# Fitting a Minibinder to a Bacterial Response Regulator

The surface in question joins one face of a helix to a neighboring strand and its flanking loops, mixing hydrophobic side chains with polar groups. It belongs to our target, a bacterial DNA-binding response regulator, and a 90-residue minibinder covers it with its second and third helices.

Target sequence: MCNILMVTDDLALKKNLLTLLNKYFVNVFLLPHATSANKALAIAKTHQPEIVMIDLNLPSEDAFLLPNQLLALHPNLRSIMVDDDANCQHAQTAIRLGAIDYLVQPLIEEEALNSIHRAIISLNQVSLLNHRKEDATATQNETILPMIQYIHSHAFEDINLDSLADFMHLNKNYLCQLFKKEVGMTYIAYLNQFRIEQAKLFLRTTTDKLAVIAEKVGYKDPAYFSRIFKKITGISPHHYRQTYVGDLRTFELQPV

Starting binder: SSDDAEVKRLIRELIDLLERIAGMKSYFEEVREHLRISDDQEFFIEQLVNFIESSGIHKNPEVREILRRILRHLRGNPVARRIIRDALAQ

Backbone model:
Amino acid sequence: MCNILMVTDDLALKKNLLTLLNKYFVNVFLLPHATSANKALAIAKTHQPEIVMIDLNLPSEDAFLLPNQLLALHPNLRSIMVDDDANCQHAQTAIRLGAIDYLVQPLIEEEALNSIHRAIISLNQVSLLNHRKEDATATQNETILPMIQYIHSHAFEDINLDSLADFMHLNKNYLCQLFKKEVGMTYIAYLNQFRIEQAKLFLRTTTDKLAVIAEKVGYKDPAYFSRIFKKITGISPHHYRQTYVGDLRTFELQPV
Amino acid sequence: SSDDAEVKRLIRELIDLLERIAGMKSYFEEVREHLRISDDQEFFIEQLVNFIESSGIHKNPEVREILRRILRHLRGNPVARRIIRDALAQ
């Protein structure tokens, strides 16, 4: 569960945020909003905010002091600044304060969604992320990179769309659409392709039975594994191993 | 007041119904935890009505009936009453 604190006296902004969270996120909770910096500090003493969204148009002059005051209470806090008008000095100050983003009203749904999601991912960031050297997509999306890392780290387990959606804090319908858009294939197709590449390695380097290899790469059903392997590679796992073994040495085809 | 206690009871009943309809167990457990420590009627009504509208279940007869019962016990909370009235008008 990720707790979000909104600091604003603008009821429309708060309502828009709540609607966005309910539409696009899972395992996210909007705390009672604060109408002032002092109220935000009081809430932060009794609750566990992990993300704060600060309306820079608070009547109080202390909006820019608040991120550091909240960090003193919650060292892992992430902040997002919201402003009525684009202001270069405010944006530079937000950067110096370490804010995840600086947003300008009226909030564009996609921008607000992306900023909140980057903040969530920043809280859960894993240092084991390893990107392909050439980013073949021109898109550098902080949402996609953690999603790919999660898939690679858990590919051989009983991973499903629900576990990925929970990890990403995203609604699974939105996650599916985002994954297809940014990666160019479905989550399931990507997972299968990754698993089959690992299966090729086991087929070349071990004498394990096909059912054992299927289990090692995350398939409970060896028949399903064989169908997916053939769909992706054009040949059965048995023929793939036979072809590789035929290139290195000669022996009879083993049935089963 | 007795009306405030009845509103809190009806909010708990609404949470239970919404979880049965939509799932979202972790979310509704978080709502219940906050309800144990807070009597902020406006917060809970806004949170739950937004969930109802965002989930497309605002026409569910059981949901609408609980919302009507909450509205009858809300006295002197014009924001919370407006939120429910607007939801029921859809």

Every structure here is a model, and every verdict on binding is a prediction drawn from such models, with nothing measured. Each mutant is made from, and compared with, the best design so far, which we call the template.

## Around the target's strand

Is the mutant with Glu30→Asp and Phe43→Tyr an improvement over the template? No, it is a predicted step backward. In the template, binder Glu30 rests against target Met1 and Phe29, while binder Phe43 covers Phe29, Leu31 and Pro32. The mutant cannot be placed reliably on the target. A shorter acid may lose reach, and a hydroxyl may suit the hydrophobic patch poorly, but we cannot separate these effects.

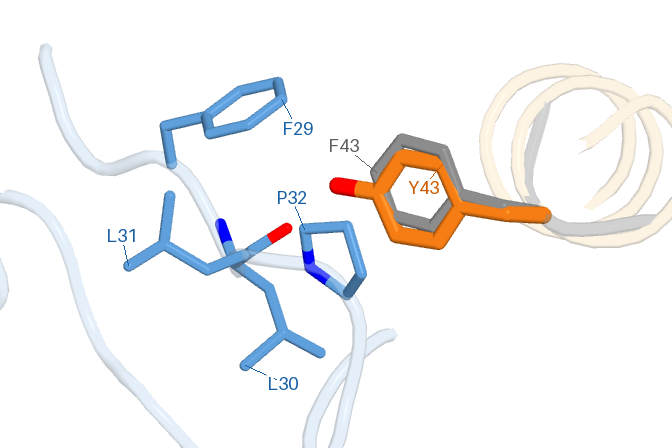
Phe43→Tyr on the template's pose, with the old side chain gray, the new one orange, and target Phe29, Leu30, Leu31 and Pro32 blue. Dashes in these pictures mark polar contacts in a single prediction; a bond that most other predictions lack is treated as absent in the text.

What do you think: do Phe43→Ala and Gln47→Arg make the binder stick better? No, modelled binding gets worse, and no dependable arrangement emerges. Alanine removes the ring that covers the hydrophobic patch. Arginine replaces a glutamine that leans on target Leu18 and hydrogen-bonds to the backbone of Leu30. Either edit could be responsible.

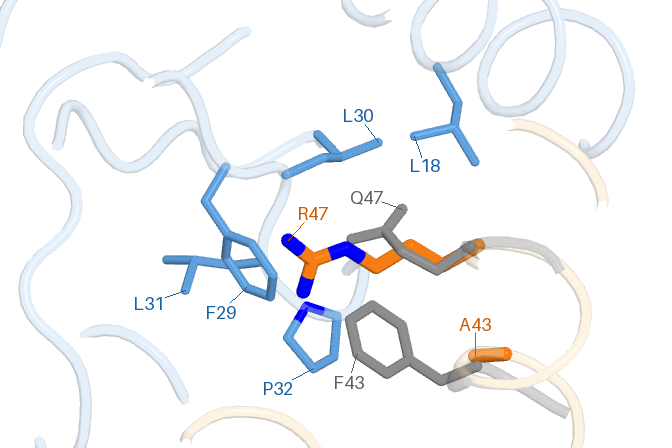
Phe43→Ala and Gln47→Arg on the template's pose, beside target Leu18, Phe29, Leu30, Leu31 and Pro32.

Do Ser26→Ile and Val31→Tyr, both on the binder's second helix, improve binding? No, they are predicted to weaken it. Ser26 only grazes target Met1 and Asn27, whereas Val31 sits against target Phe29. A bulky tyrosine might crowd that ring, although the mutant's placement is uncertain and the isoleucine may share the blame.

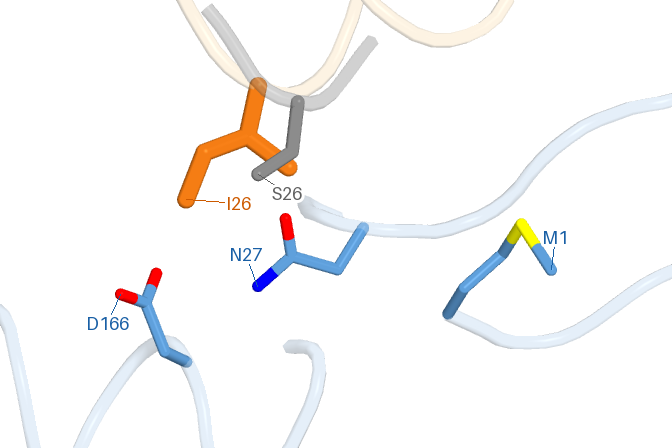
Ser26→Ile with target Met1, Asn27 and Asp166.

What is the net effect of Gln47→Met alone? A net loss in predicted binding, with no clear docking geometry. Methionine is about as long as glutamine but lacks the amide that bonds to the backbone of target Leu30. This suggests that filling the space is not enough, and that the hydrogen bond matters.

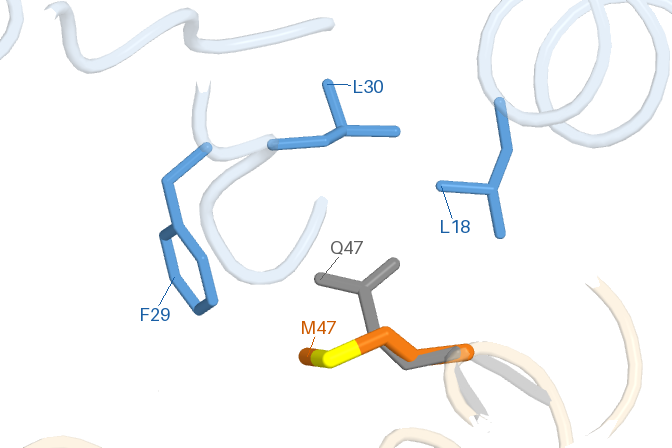
Gln47→Met on the template's pose, near target Leu18, Phe29 and Leu30.

## The target's helix and the strand beside it

After Ser54→Val, does binding go down? No, it is predicted to rise sharply. Serine, on the binder's third helix, hardly reaches target Thr19 and Asn22, while valine nestles against both and against Lys23. Even polar residues offer carbon surfaces, and valine's methyl groups probably cover them well. Binder Asn50 gives up its packing against Thr19 but keeps its hydrogen bond there. This mutant becomes the template.

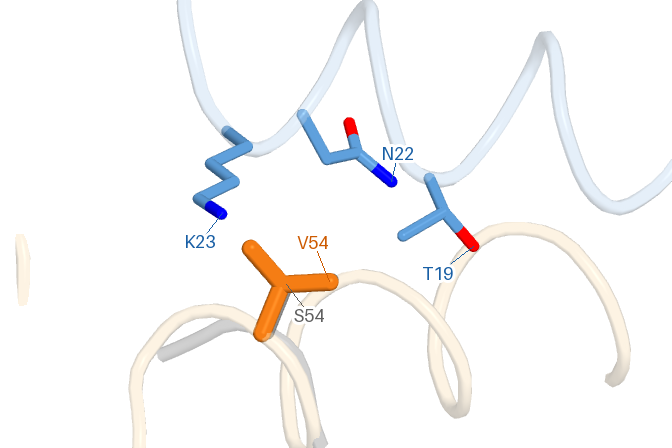
Ser54→Val with target Thr19, Asn22 and Lys23.

Does the mutant with Tyr27→Ile and Gln47→Glu improve on this template? No, it is a large computed step backward, and its position on the target is unresolved. Isoleucine removes an aromatic partner of target Phe29. Glutamate keeps glutamine's shape, but when charged it cannot donate a hydrogen bond and is costly to bury beside the backbone of target Leu30. Both explanations are plausible, and neither is isolated.

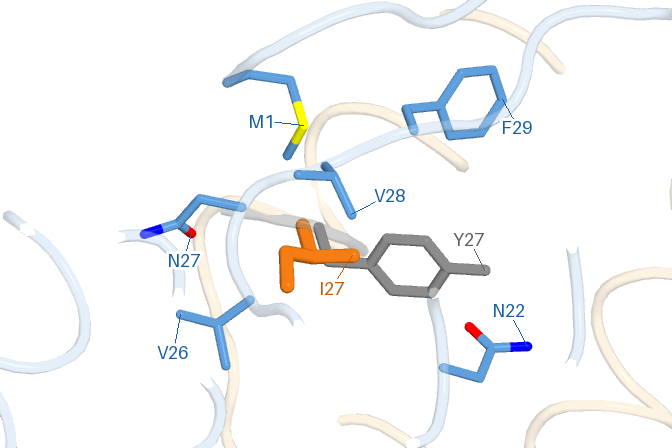
Tyr27→Ile on the template's pose, among target Met1, Asn22, Val26, Asn27, Val28 and Phe29.

Would you expect Glu46→Tyr to make the binder stick better? The prediction is that it binds worse. Glutamate forms a salt bridge with target Lys14, whereas tyrosine lies along Lys14, Lys15 and Leu18. The broader contact apparently fails to repay the lost pairing of charges.

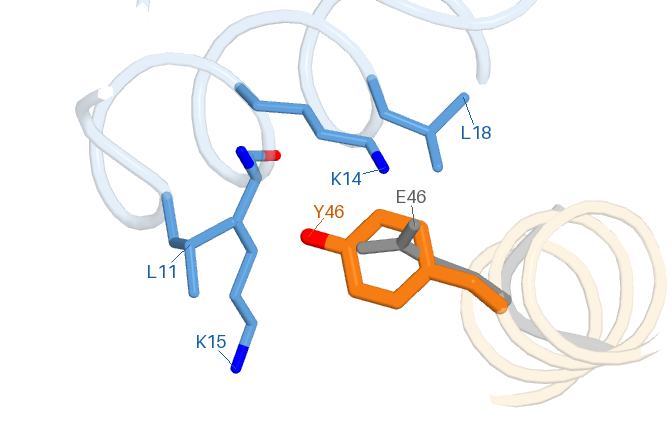
Glu46→Tyr with target Leu11, Lys14, Lys15 and Leu18.

Does Phe51→Leu improve binding? Yes, by a wide predicted margin. Phenylalanine merely brushes target Asn22, yet the smaller leucine settles against it, and binder His34 gains a contact with target His47. Perhaps removing the rigid ring lets both binder helices sit more snugly. Leu51 joins Val54 in the template.

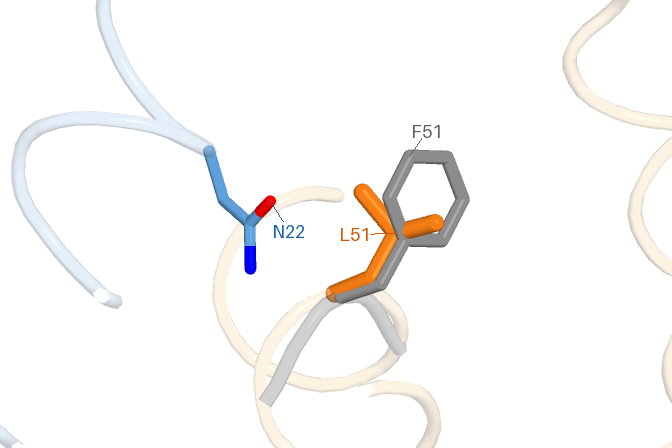
Phe51→Leu with target Asn22.

## Across the binder's paired helices

What is the net effect of His34→Phe? A large loss in modelled binding. Histidine touches target Phe29 and His47. Phenylalanine keeps both and adds Pro32, while the binder shifts and its Tyr27 reaches target Met1. These contacts do not explain the loss, though the shift may mean a poorer overall fit.

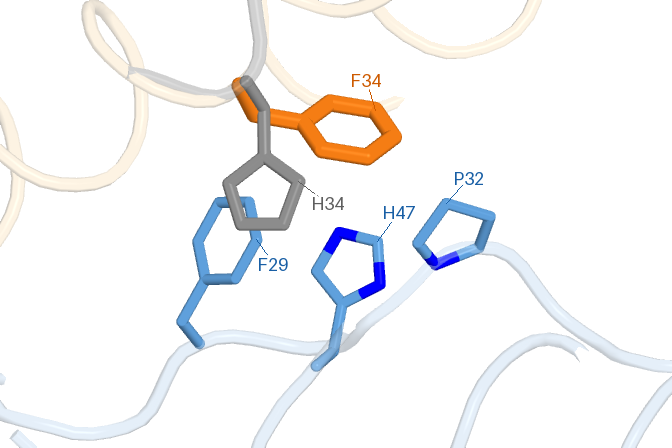
His34→Phe, with the template laid onto the mutant's pose, beside target Phe29, Pro32 and His47.

With Val31→Tyr and Asn50→Tyr, does binding go down? Yes, it is predicted to fall steeply, and no trustworthy complex results. Binder Asn50 lies against target Leu18 and hydrogen-bonds to Thr19 and Asn22, an arrangement that a long aromatic side chain is unlikely to reproduce. Tyr31 may again crowd target Phe29, but we have not seen that edit alone.

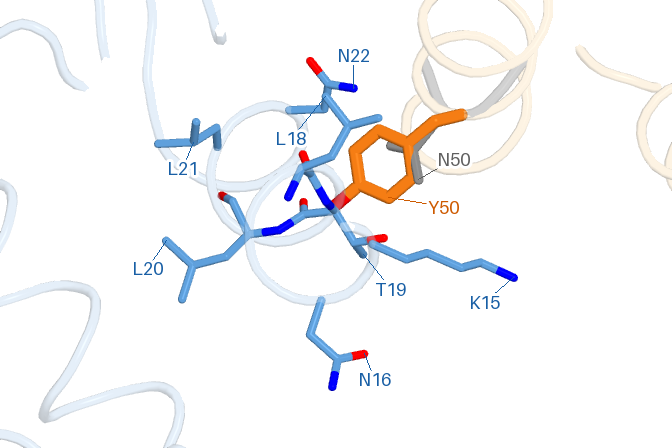
Asn50→Tyr on the template's pose, facing target Lys15, Asn16, Leu18, Thr19, Leu20, Leu21 and Asn22.

## Around target Asn22 and the adjoining loop

Is Leu51→Thr an improvement over the template? No, it is a major predicted setback, leaving the binder's placement in doubt. Threonine is shorter, more polar and less favorable in a helix, so it may lose leucine's contact with target Asn22 or unsettle the binder itself.

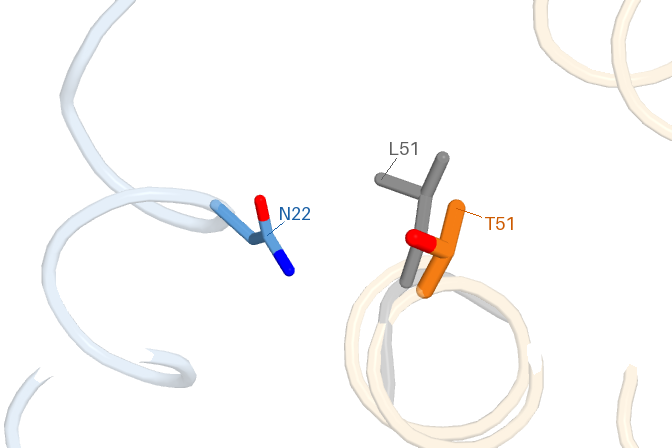
Leu51→Thr with target Asn22.

In your view, does Leu51→Gln make the binder hold on better? No, computed binding is much worse. Glutamine still meets target Asn22, but binder His34 loses target His47, and binder Val54 loses target Thr19. Taken with phenylalanine and threonine, this suggests that position 51 needs a medium-sized hydrophobic side chain to support contacts elsewhere.

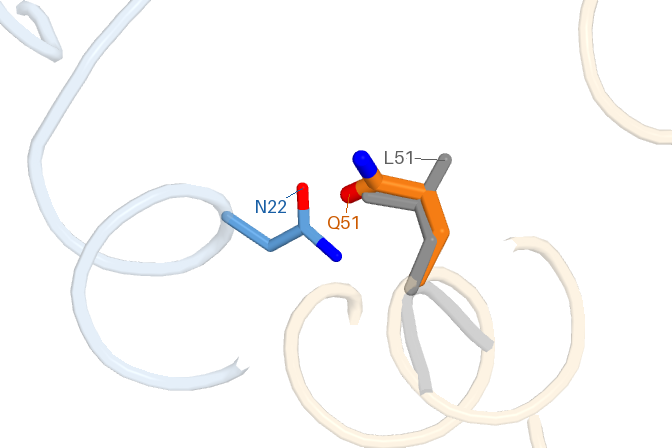
Leu51→Gln with target Asn22.

Does Val54→Gln improve binding? No, it is expected to bind far worse. Valine fits against target Thr19, Asn22 and Lys23, while the mutant finds no convincing position. Since both the small serine and the longer glutamine trail valine, this spot seems to prefer compact, nonpolar bulk.

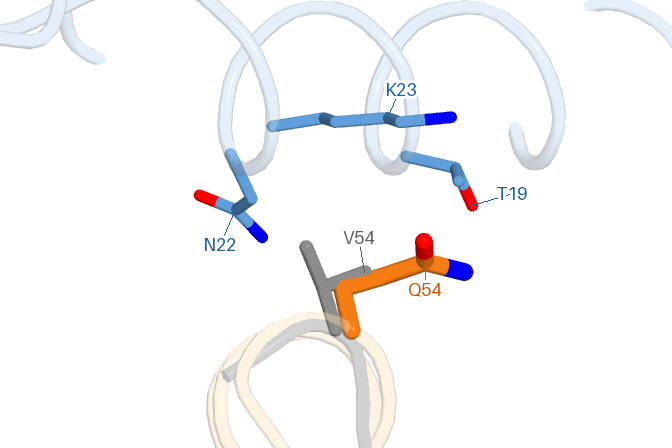
Val54→Gln on the template's pose, against target Thr19, Asn22 and Lys23.

What is the net effect of combining Ser26→Glu with Ser55→Arg? A net gain in predicted binding. Glu26 rests against target Asn27, which serine only skims. Ser55 has no consistent partner, but Arg55 hydrogen-bonds to the backbone of target Asn22 and Phe25. Binder Glu30 also gains a hydrogen bond to target Asn3. Longer side chains plausibly bring the interface's rim within reach, though neither edit can claim the gain alone. Both are kept.

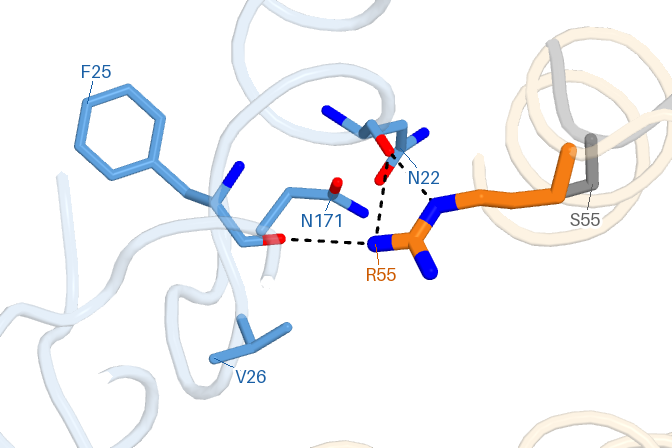
Ser55→Arg with target Asn22, Phe25, Val26 and Asn171.

## The whole interface

The best design overall carries Ser26→Glu, Phe51→Leu, Ser54→Val and Ser55→Arg, and is predicted to bind far better than the start, with a confidently modelled interface.

Its sequence: SSDDAEVKRLIRELIDLLERIAGMKEYFEEVREHLRISDDQEFFIEQLVNLIEVRGIHKNPEVREILRRILRHLRGNPVARRIIRDALAQ

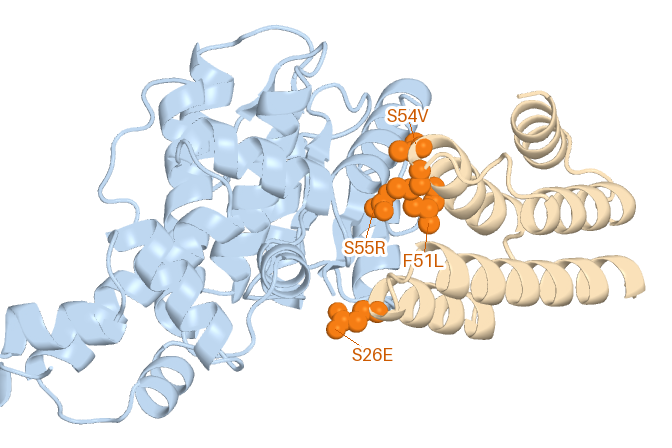
The final complex, with the target pale blue, the binder pale orange, and side chains that differ from the start as orange spheres.

So what does this target want? The predictions favor surrounding its Phe29 with binder Tyr27, Glu30, Val31, His34 and Phe43, although only His34 among these is tested alone. They favor matched polar partners on the binder: an acid at 46 for target Lys14, an amide at 47 for the Leu30 backbone, and probably a small amide at 50 for Thr19 and Asn22. The largest predicted gains come from modest hydrophobic side chains, leucine at 51 and valine at 54, with glutamate at 26 and arginine at 55 helping as a pair.

The same predictions argue against polar residues at binder positions 51 and 54, against phenylalanine at 34 or 51, and against trading a salt bridge or backbone hydrogen bond for hydrophobic bulk.